Scientist: The target is a DUF1871 family protein from Micromonosporaceae.

Target sequence: MDDRWHQLRRLLNEWDFIGAFDPETNTDEYDCMIPPLLHLLATDGDPGVIQQFLDAELAEHFGMSIDQAETSEVAERLTAWWRASAG

Starting minibinder: MKMSDMKEEVAEYFPEKERFFLYAIFKVFLEYRKTGELDEEKALKTLKKFNFSKEEKIEIIIKAIELSKDEKRKEFLYRLLAFAIENNN

Co-folded model of the target and the binder:
């Protein structure tokens, strides 16, 4: 649980869609996404549902345009990670 | 100069969405300061990633220039402003 929180945080920071990640001084920009993502992954884990959340969050919260192919790829990666770590 | 210091400088002057835009811009600035060279492709890519209109991007950058106390950051922001004026994506 704490381990999955930190693993997801790392995956989001590796994605770094804002481009502002800094391992010493800016590591928490995506933390607001972690609780809802953990919830969605735990309850359904469907890549389509995850992608819809990512698309909405990027546009509505972060004010960004991002290629749906990119959010689709990230959604598949998060879902695969969840399934591999949960069994 | 750290990302956290620049975030504090703009925290009370910009709404949250504008701050994300500025954080991405500040990262490009920190790389420019470290290497001595402006990565123009990355700067233009950063401008294109955000949904603000051309006019909104210009206004945000101008306000960031007005708030900046660092001469090198101002110089960078003026160059970025020129890109925003010439490019709408």
């Amino acid at each position: 649980m704490d381990d999955r929180w930190h693993q997801l945080r790392r995956l989001l920071n590796e994605w770094d869609f804002i481009g502002a990640f800094d391992p010493e001084t800016n590591t928490d920009e995506y933390d607001c996404m972690i609780p809802p993502l953990l919830h969605l992954l735990a309850t359904d884990g469907d890549p389509g549902v995850i992608q819809q959340f990512l698309d909405a969050e990027l546009a509505e919260h972060f004010g960004m345009s991002i290629d749906q192919a990119e959010t689709s790829e990230v959604a598949e990666r998060l879902t695969a990670w969840w399934r591999a770590s949960a069994g | 100069m750290k990302m956290s210091d620049m975030k504090e400088e703009v925290a009370e002057y910009f709404p949250e969405k504008e701050r994300f835009f500025l954080y991405a811009i500040f990262k490009v600035f920190l790389e420019y300061r470290k290497t001595g060279e402006l990565d123009e492709e990355k700067a233009l890519k950063t401008l294109k990633k955000f949904n603000f209109s051309k006019e909104e991007k210009i206004e945000i950058i101008i306000k960031a220039i007005e708030l900046s106390k660092d001469e090198k950051r101002k110089e960078f922001l003026y160059r970025l402003l020129a890109f925003a004026i010439e490019n709408n994506n």

All the structures and binding effects discussed here are predictions, with no measurements behind them.

What does the binder mutation K7->Y do?

Colleague: K7, in the first helix, hydrogen-bonds to target N26 and forms a salt bridge with target E29. The variant is predicted to bind worse, so the starting design remains the incumbent. Tyrosine still bonds to N26 and reaches the backbone of target A20, but these contacts probably cannot make up for the lost charge pair.

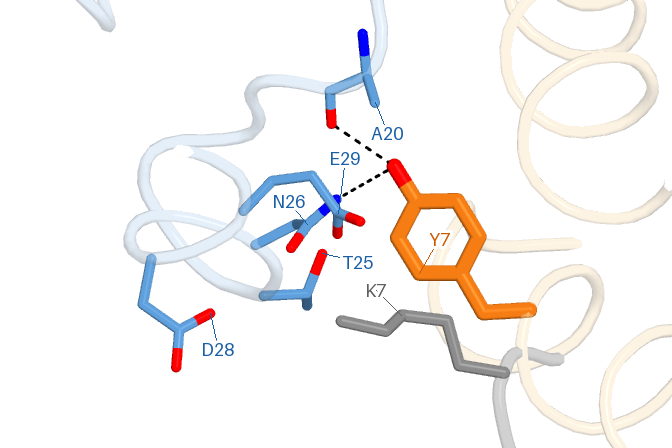
K7->Y near target A20, N26 and E29, with the old side chain gray, the new one orange and target residues blue. Only one of the repeated predictions is pictured each time, with dashes for its possible hydrogen bonds; the text counts only contacts that most of the models share.

Scientist: What about K2->H/K17->Y/K27->L/K49->A?

Colleague: On the target, these lysines touch, respectively, T25; E60, H61 and G63; A20 and F21; and F17, I18, M64 and S65. The variant is a far poorer predicted binder. It has no reliable modelled pose, so the damage cannot be traced to any one mutation.

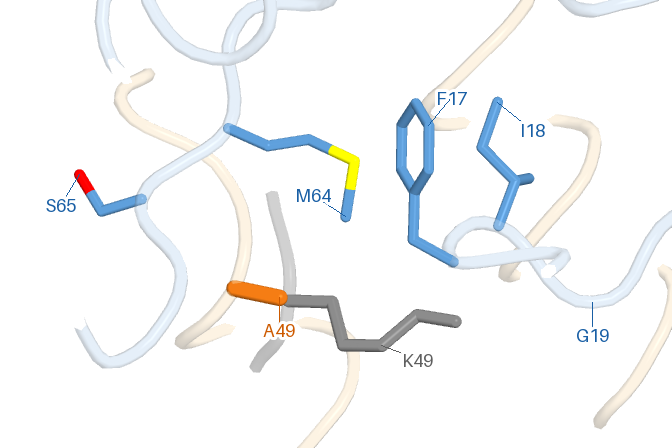
K49->A beside target F17, I18, M64 and S65.

Scientist: How does M3->Y/K17->I/K27->Q/F50->Y fare?

Colleague: Binder M3 rests against target N26 and binder F50 against target M64, while both lysines hydrogen-bond to the target backbone. This set is predicted to bind much worse. Losing those bonds may contribute, but the binder's placement is too uncertain to tell.

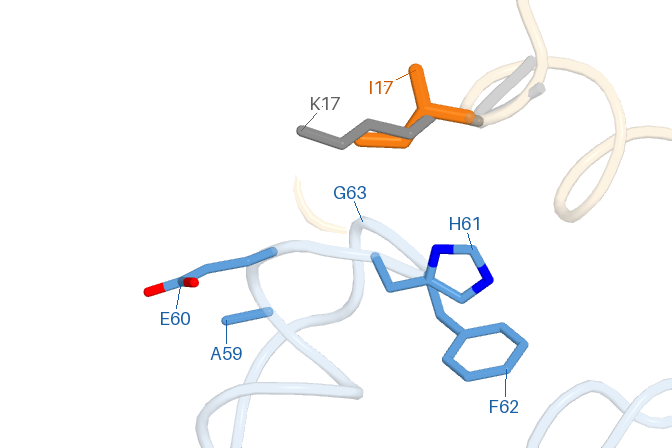
K17->I beside target E60, H61 and G63.

Scientist: And S4->N/K7->Q/K17->Y/F20->V?

Colleague: Binder S4 only grazes target T25, the lysines bond to target N26, E29 and E60, and binder F20 lies against target I18 and F62. The combination is predicted to be very harmful. No dependable pose emerges, though removing two charges and shrinking a hydrophobic side chain could weaken several attachment points together.

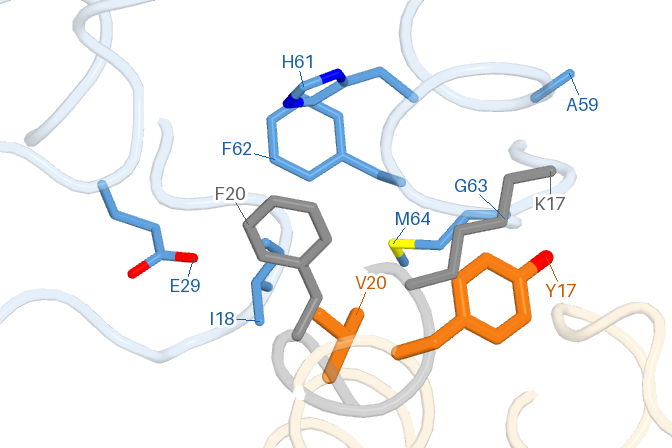
F20->V and K17->Y near target I18, H61, F62 and G63.

Scientist: What happens with K17->F alone?

Colleague: This second-helix lysine donates a hydrogen bond to the backbone of target E60 and lies along H61 and G63. Phenylalanine makes a poorer predicted binder. Its ring still meets H61 and G63 but has no donor for the backbone carbonyl, which likely explains the loss.

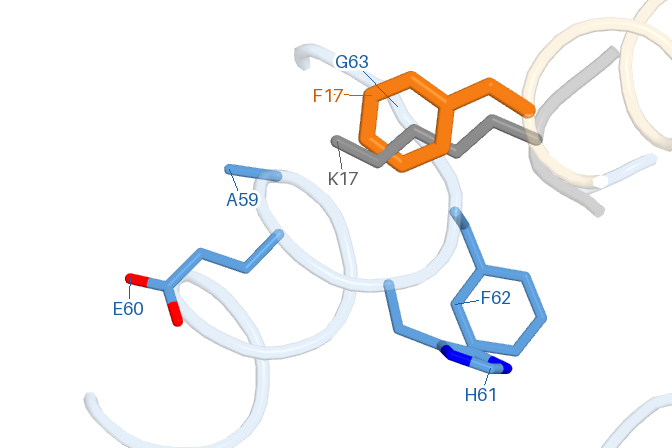
K17->F beside target E60, H61 and G63.

Scientist: What about K2->A, near the binder's N-terminus?

Colleague: K2 sits in a loop against target T25. The variant is predicted to bind better and becomes the incumbent. Alanine touches the same threonine, so the contacts do not explain the gain.

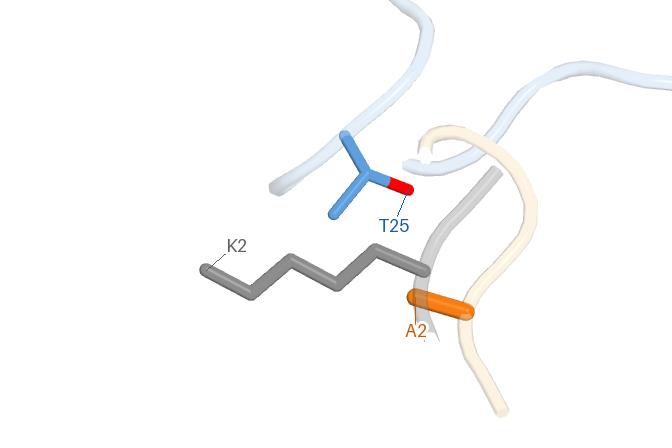
K2->A beside target T25.

Scientist: With that alanine carried forward, what does K49->N do?

Colleague: K49, in the third helix, hydrogen-bonds to the backbone of target F17, leans on M64 and pairs backbone to backbone with S65. The mutation is predicted to be harmful. Only the S65 bond survives, and binder K17 and N51 each lose a contact too. Asparagine is probably too short to match lysine's reach, which appears costly in this background.

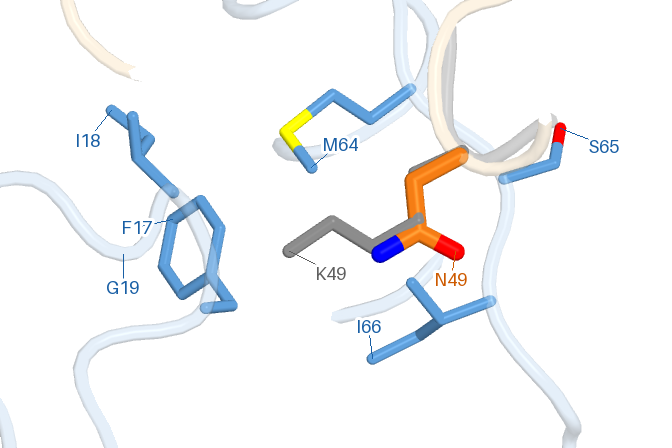
K49->N near target F17, M64 and S65.

Scientist: How about A2->S/S4->L/K27->Y/F50->R?

Colleague: Binder A2 and, faintly, S4 touch target T25. Binder K27 meets target G19, A20 and F21, and binder F50 meets target M64. The variant is predicted to bind far worse. Its pose is unresolved, so crowding by tyrosine or a poor match between arginine and methionine can only be guesses.

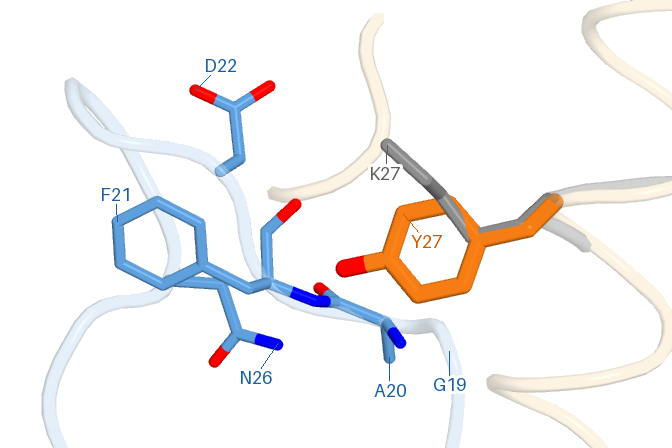
K27->Y near target G19, A20 and F21, with the variant laid onto the earlier design's pose.

Scientist: What comes of V10->A/F20->Y/A24->G/K49->N?

Colleague: Binder V10 has no consistent target contact. Binder F20 and A24 share target I18, F20 also meets target F62, and the lysine spans target F17, M64 and S65. This is a much poorer predicted binder. Tyrosine adds a hydrogen bond to target H61, but glycine nearly loses I18 and asparagine keeps only the S65 bond. Glycine might also loosen the second helix, though its effect is not isolated.

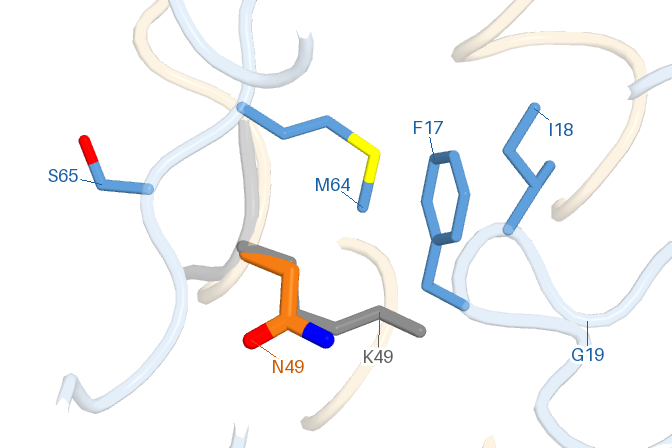
K49->N near target F17, I18, M64 and S65.

Scientist: And K17->H?

Colleague: The incumbent's lysine still bonds to the backbone of target E60 and contacts H61 and G63. With histidine, the design is predicted to bind worse. The ring only brushes target H61 and F62. Histidine can donate a hydrogen bond, but it apparently lacks the reach for this one.

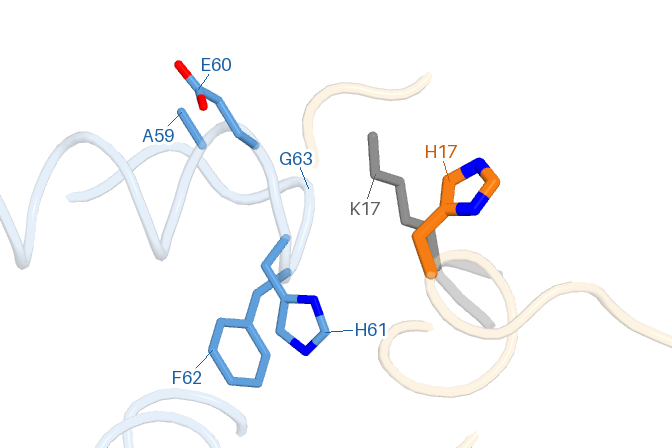
K17->H beside target E60, H61, F62 and G63.

Scientist: What does K27->G do?

Colleague: K27, in the second helix, presses against target G19 and A20 and bonds to the backbone of F21. The variant is predicted to bind far better and is the new incumbent. Glycine hardly contacts G19, but binder M3 now reaches target A20 and binder K49 reaches target I66, while binder K17 and N51 each give up a contact. Removing bulk may let this target loop settle against the binder. The leucine, glutamine and tyrosine variants fit that idea, although all carry other mutations.

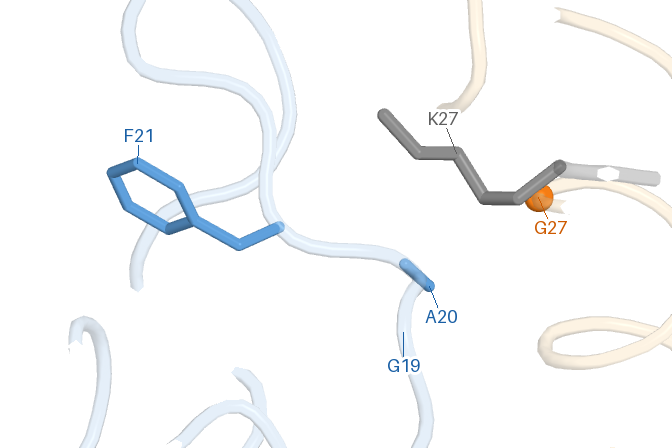
K27->G beside target G19, A20 and F21.

Scientist: On top of that glycine, what about A2->K/M3->F/F20->Y/K49->N?

Colleague: In order, the old residues skim target T25; touch A20 and N26; lie against I18, H61 and F62; and contact F17, M64, S65 and I66. Together the mutations are predicted to be helpful, and all four enter the incumbent.

The restored K2 rests on target T25. Binder F3 spreads across target A20, D22 and N26, and the backbones of binder F3 and S4 bond to T25. Binder Y20 keeps the ring's packing and adds a hydrogen bond to target H61, while binder N49 retains only the S65 bond. The gains may outweigh that loss, but no single mutation can take the credit. Context seems to matter, since K49->N alone is predicted to be harmful in an earlier background.

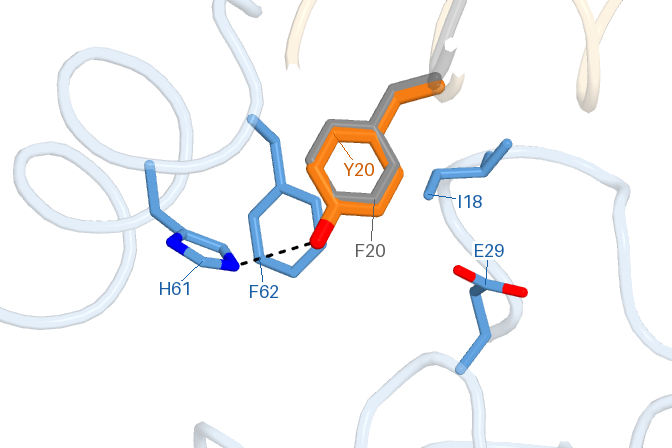
F20->Y among target I18, H61 and F62.

Scientist: How does F3->D/K17->L/Y23->I/F50->H compare with that?

Colleague: Binder F3 covers the target loop around D22, and binder K17, Y23 and F50 meet target E60, E29 and M64, respectively. The variant is predicted to bind much worse. Aspartate only grazes target T25, and leucine trades the E60 bond for contact with target F62. Isoleucine and histidine keep their predecessors' partners. Binder K7 and K42 gain contacts with target D28 and G19, respectively, but the loosened N-terminus and missing E60 bond probably matter more.

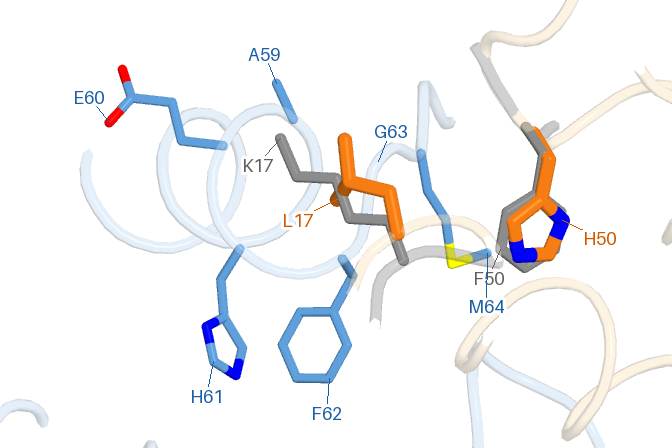
K17->L and F50->H near target E60, F62 and M64.

Scientist: What about N51->L?

Colleague: This binder loop residue hydrogen-bonds to target G63 and S65 and touches M64. The mutation is predicted to be harmless but brings no clear gain, so the incumbent stays. Leucine keeps the backbone-to-backbone bond with G63 and lies against target A59, G63, M64 and S65. Broader packing may offset the lost side-chain hydrogen bonds.

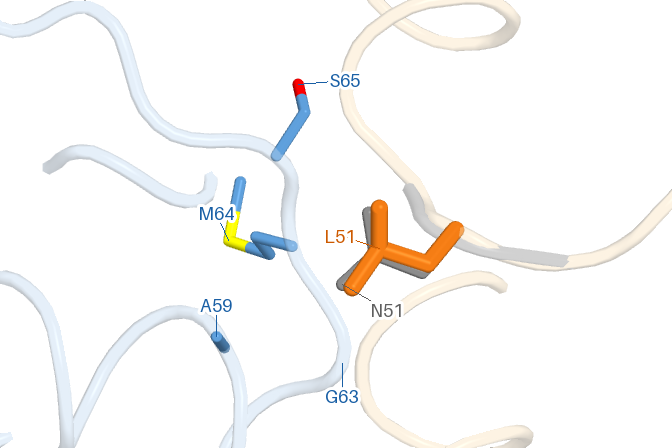
N51->L among target A59, G63, M64 and S65.

Scientist: And the charge reversal K72->E?

Colleague: K72 is in the binder's fifth helix and has no lasting contact with the target. The variant is predicted to bind about as well and is not carried forward. Glutamate finds no partner either, so the site is probably too remote to matter.

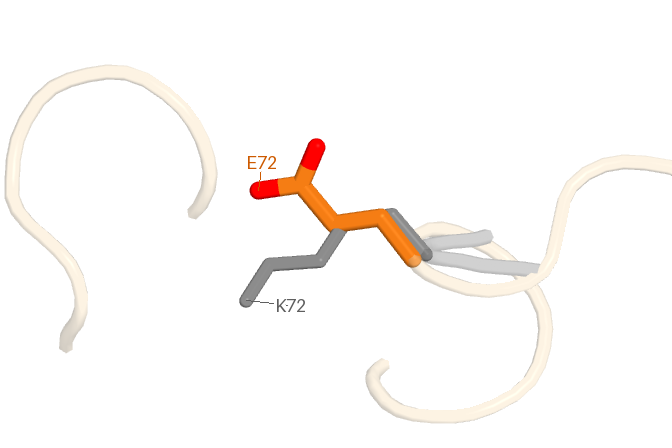
K72->E, with no target residue near enough to be drawn.

Scientist: What does the same reversal do as K17->E?

Colleague: Here the lysine bonds to the backbone of target E60 and touches G63. The result is a poorer predicted binder. Glutamate makes no stable contact, and binder residues 2 to 4 lose interactions with target T25. A carboxylate cannot donate to a backbone carbonyl, which again suggests that the site needs a long hydrogen-bond donor.

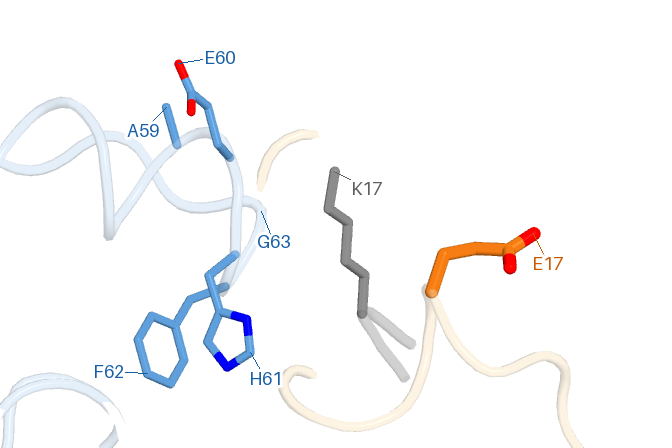
K17->E near target E60, H61 and G63.

Scientist: How about Y23->T?

Colleague: Y23 extends from the second helix to lie against target E29. This mutation is predicted to be harmful. Threonine touches target I18 instead and binder K42 reaches target G19, but binder F3 loses target D22, and both F3 and S4 lose their backbone bonds to target T25. The large ring may help hold the binder at an angle that seats its N-terminus.

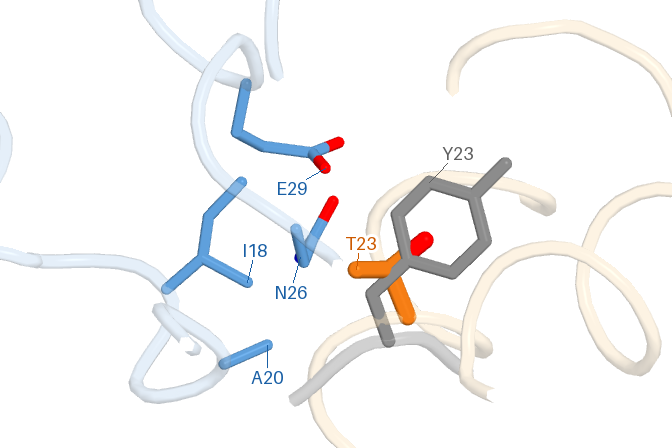
Y23->T near target I18, A20, N26 and E29.

Scientist: And F3->I/E16->L/K17->Y/F50->T?

Colleague: Binder F3 contacts target A20, D22, T25 and N26, and binder E16 skims target H61. Binder K17 holds target E60 and G63, and binder F50 rests on target M64. The variant is predicted to bind far worse. Isoleucine keeps only A20 and N26, leucine has no steady partner, and tyrosine and threonine merely brush the target. Binder S4 also loses its bond to T25. The likely cause is thinning contact at both ends of the interface.

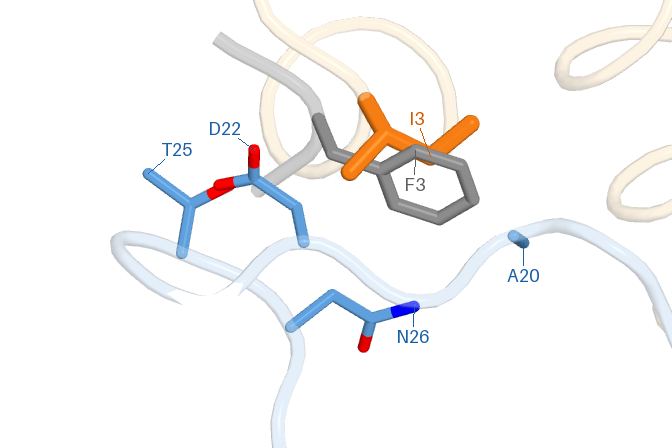
F3->I beside target A20, D22, T25 and N26.

Scientist: Which design is best overall?

Colleague: It is the incumbent carrying M3->F/F20->Y/K27->G/K49->N, with position 2 back to its original lysine. It is predicted to bind far better than the start, and its interface is modelled with confidence.

Final sequence: MKFSDMKEEVAEYFPEKERYFLYAIFGVFLEYRKTGELDEEKALKTLKNFNFSKEEKIEIIIKAIELSKDEKRKEFLYRLLAFAIENNN

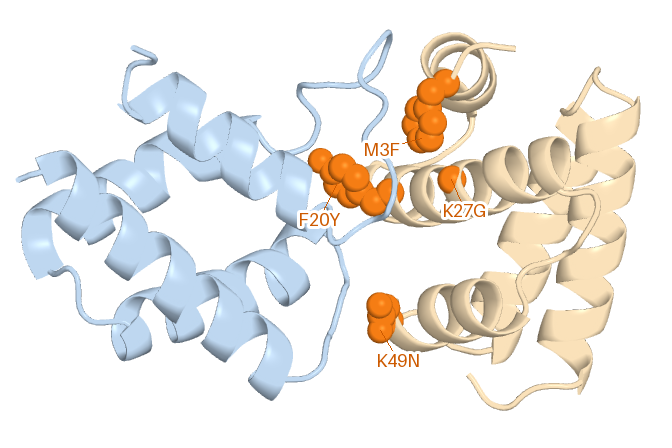
The final complex, with the target pale blue, the binder pale orange and side chains that differ from the start as orange spheres.

Scientist: So what does this target want from a binder?

Colleague: The predictions favor a binder that grips two largely loop regions of the target, I18 to E29 and E60 to S65. For the first, they favor glycine at binder position 27, lysine at 7 to pair with target E29, and a large ring at 23. Phenylalanine at 3 and alanine at 24 also seem to suit it, though both are judged only in combinations.

For the second, they favor lysine at binder position 17 to reach the backbone of target E60. Aromatic residues at 20 and 50 cover target I18, F62 and M64, with tyrosine at 20 also bonding to target H61, although these preferences likewise rest on combined mutations. Binder positions 49 and 51 supply backbone hydrogen bonds, and 51 accepts asparagine or leucine.

The predictions argue against replacing binder K7 or K17, shrinking Y23, or keeping a long side chain at 27. Shortening residue 49 calls for caution, because its only favorable result comes alongside other mutations.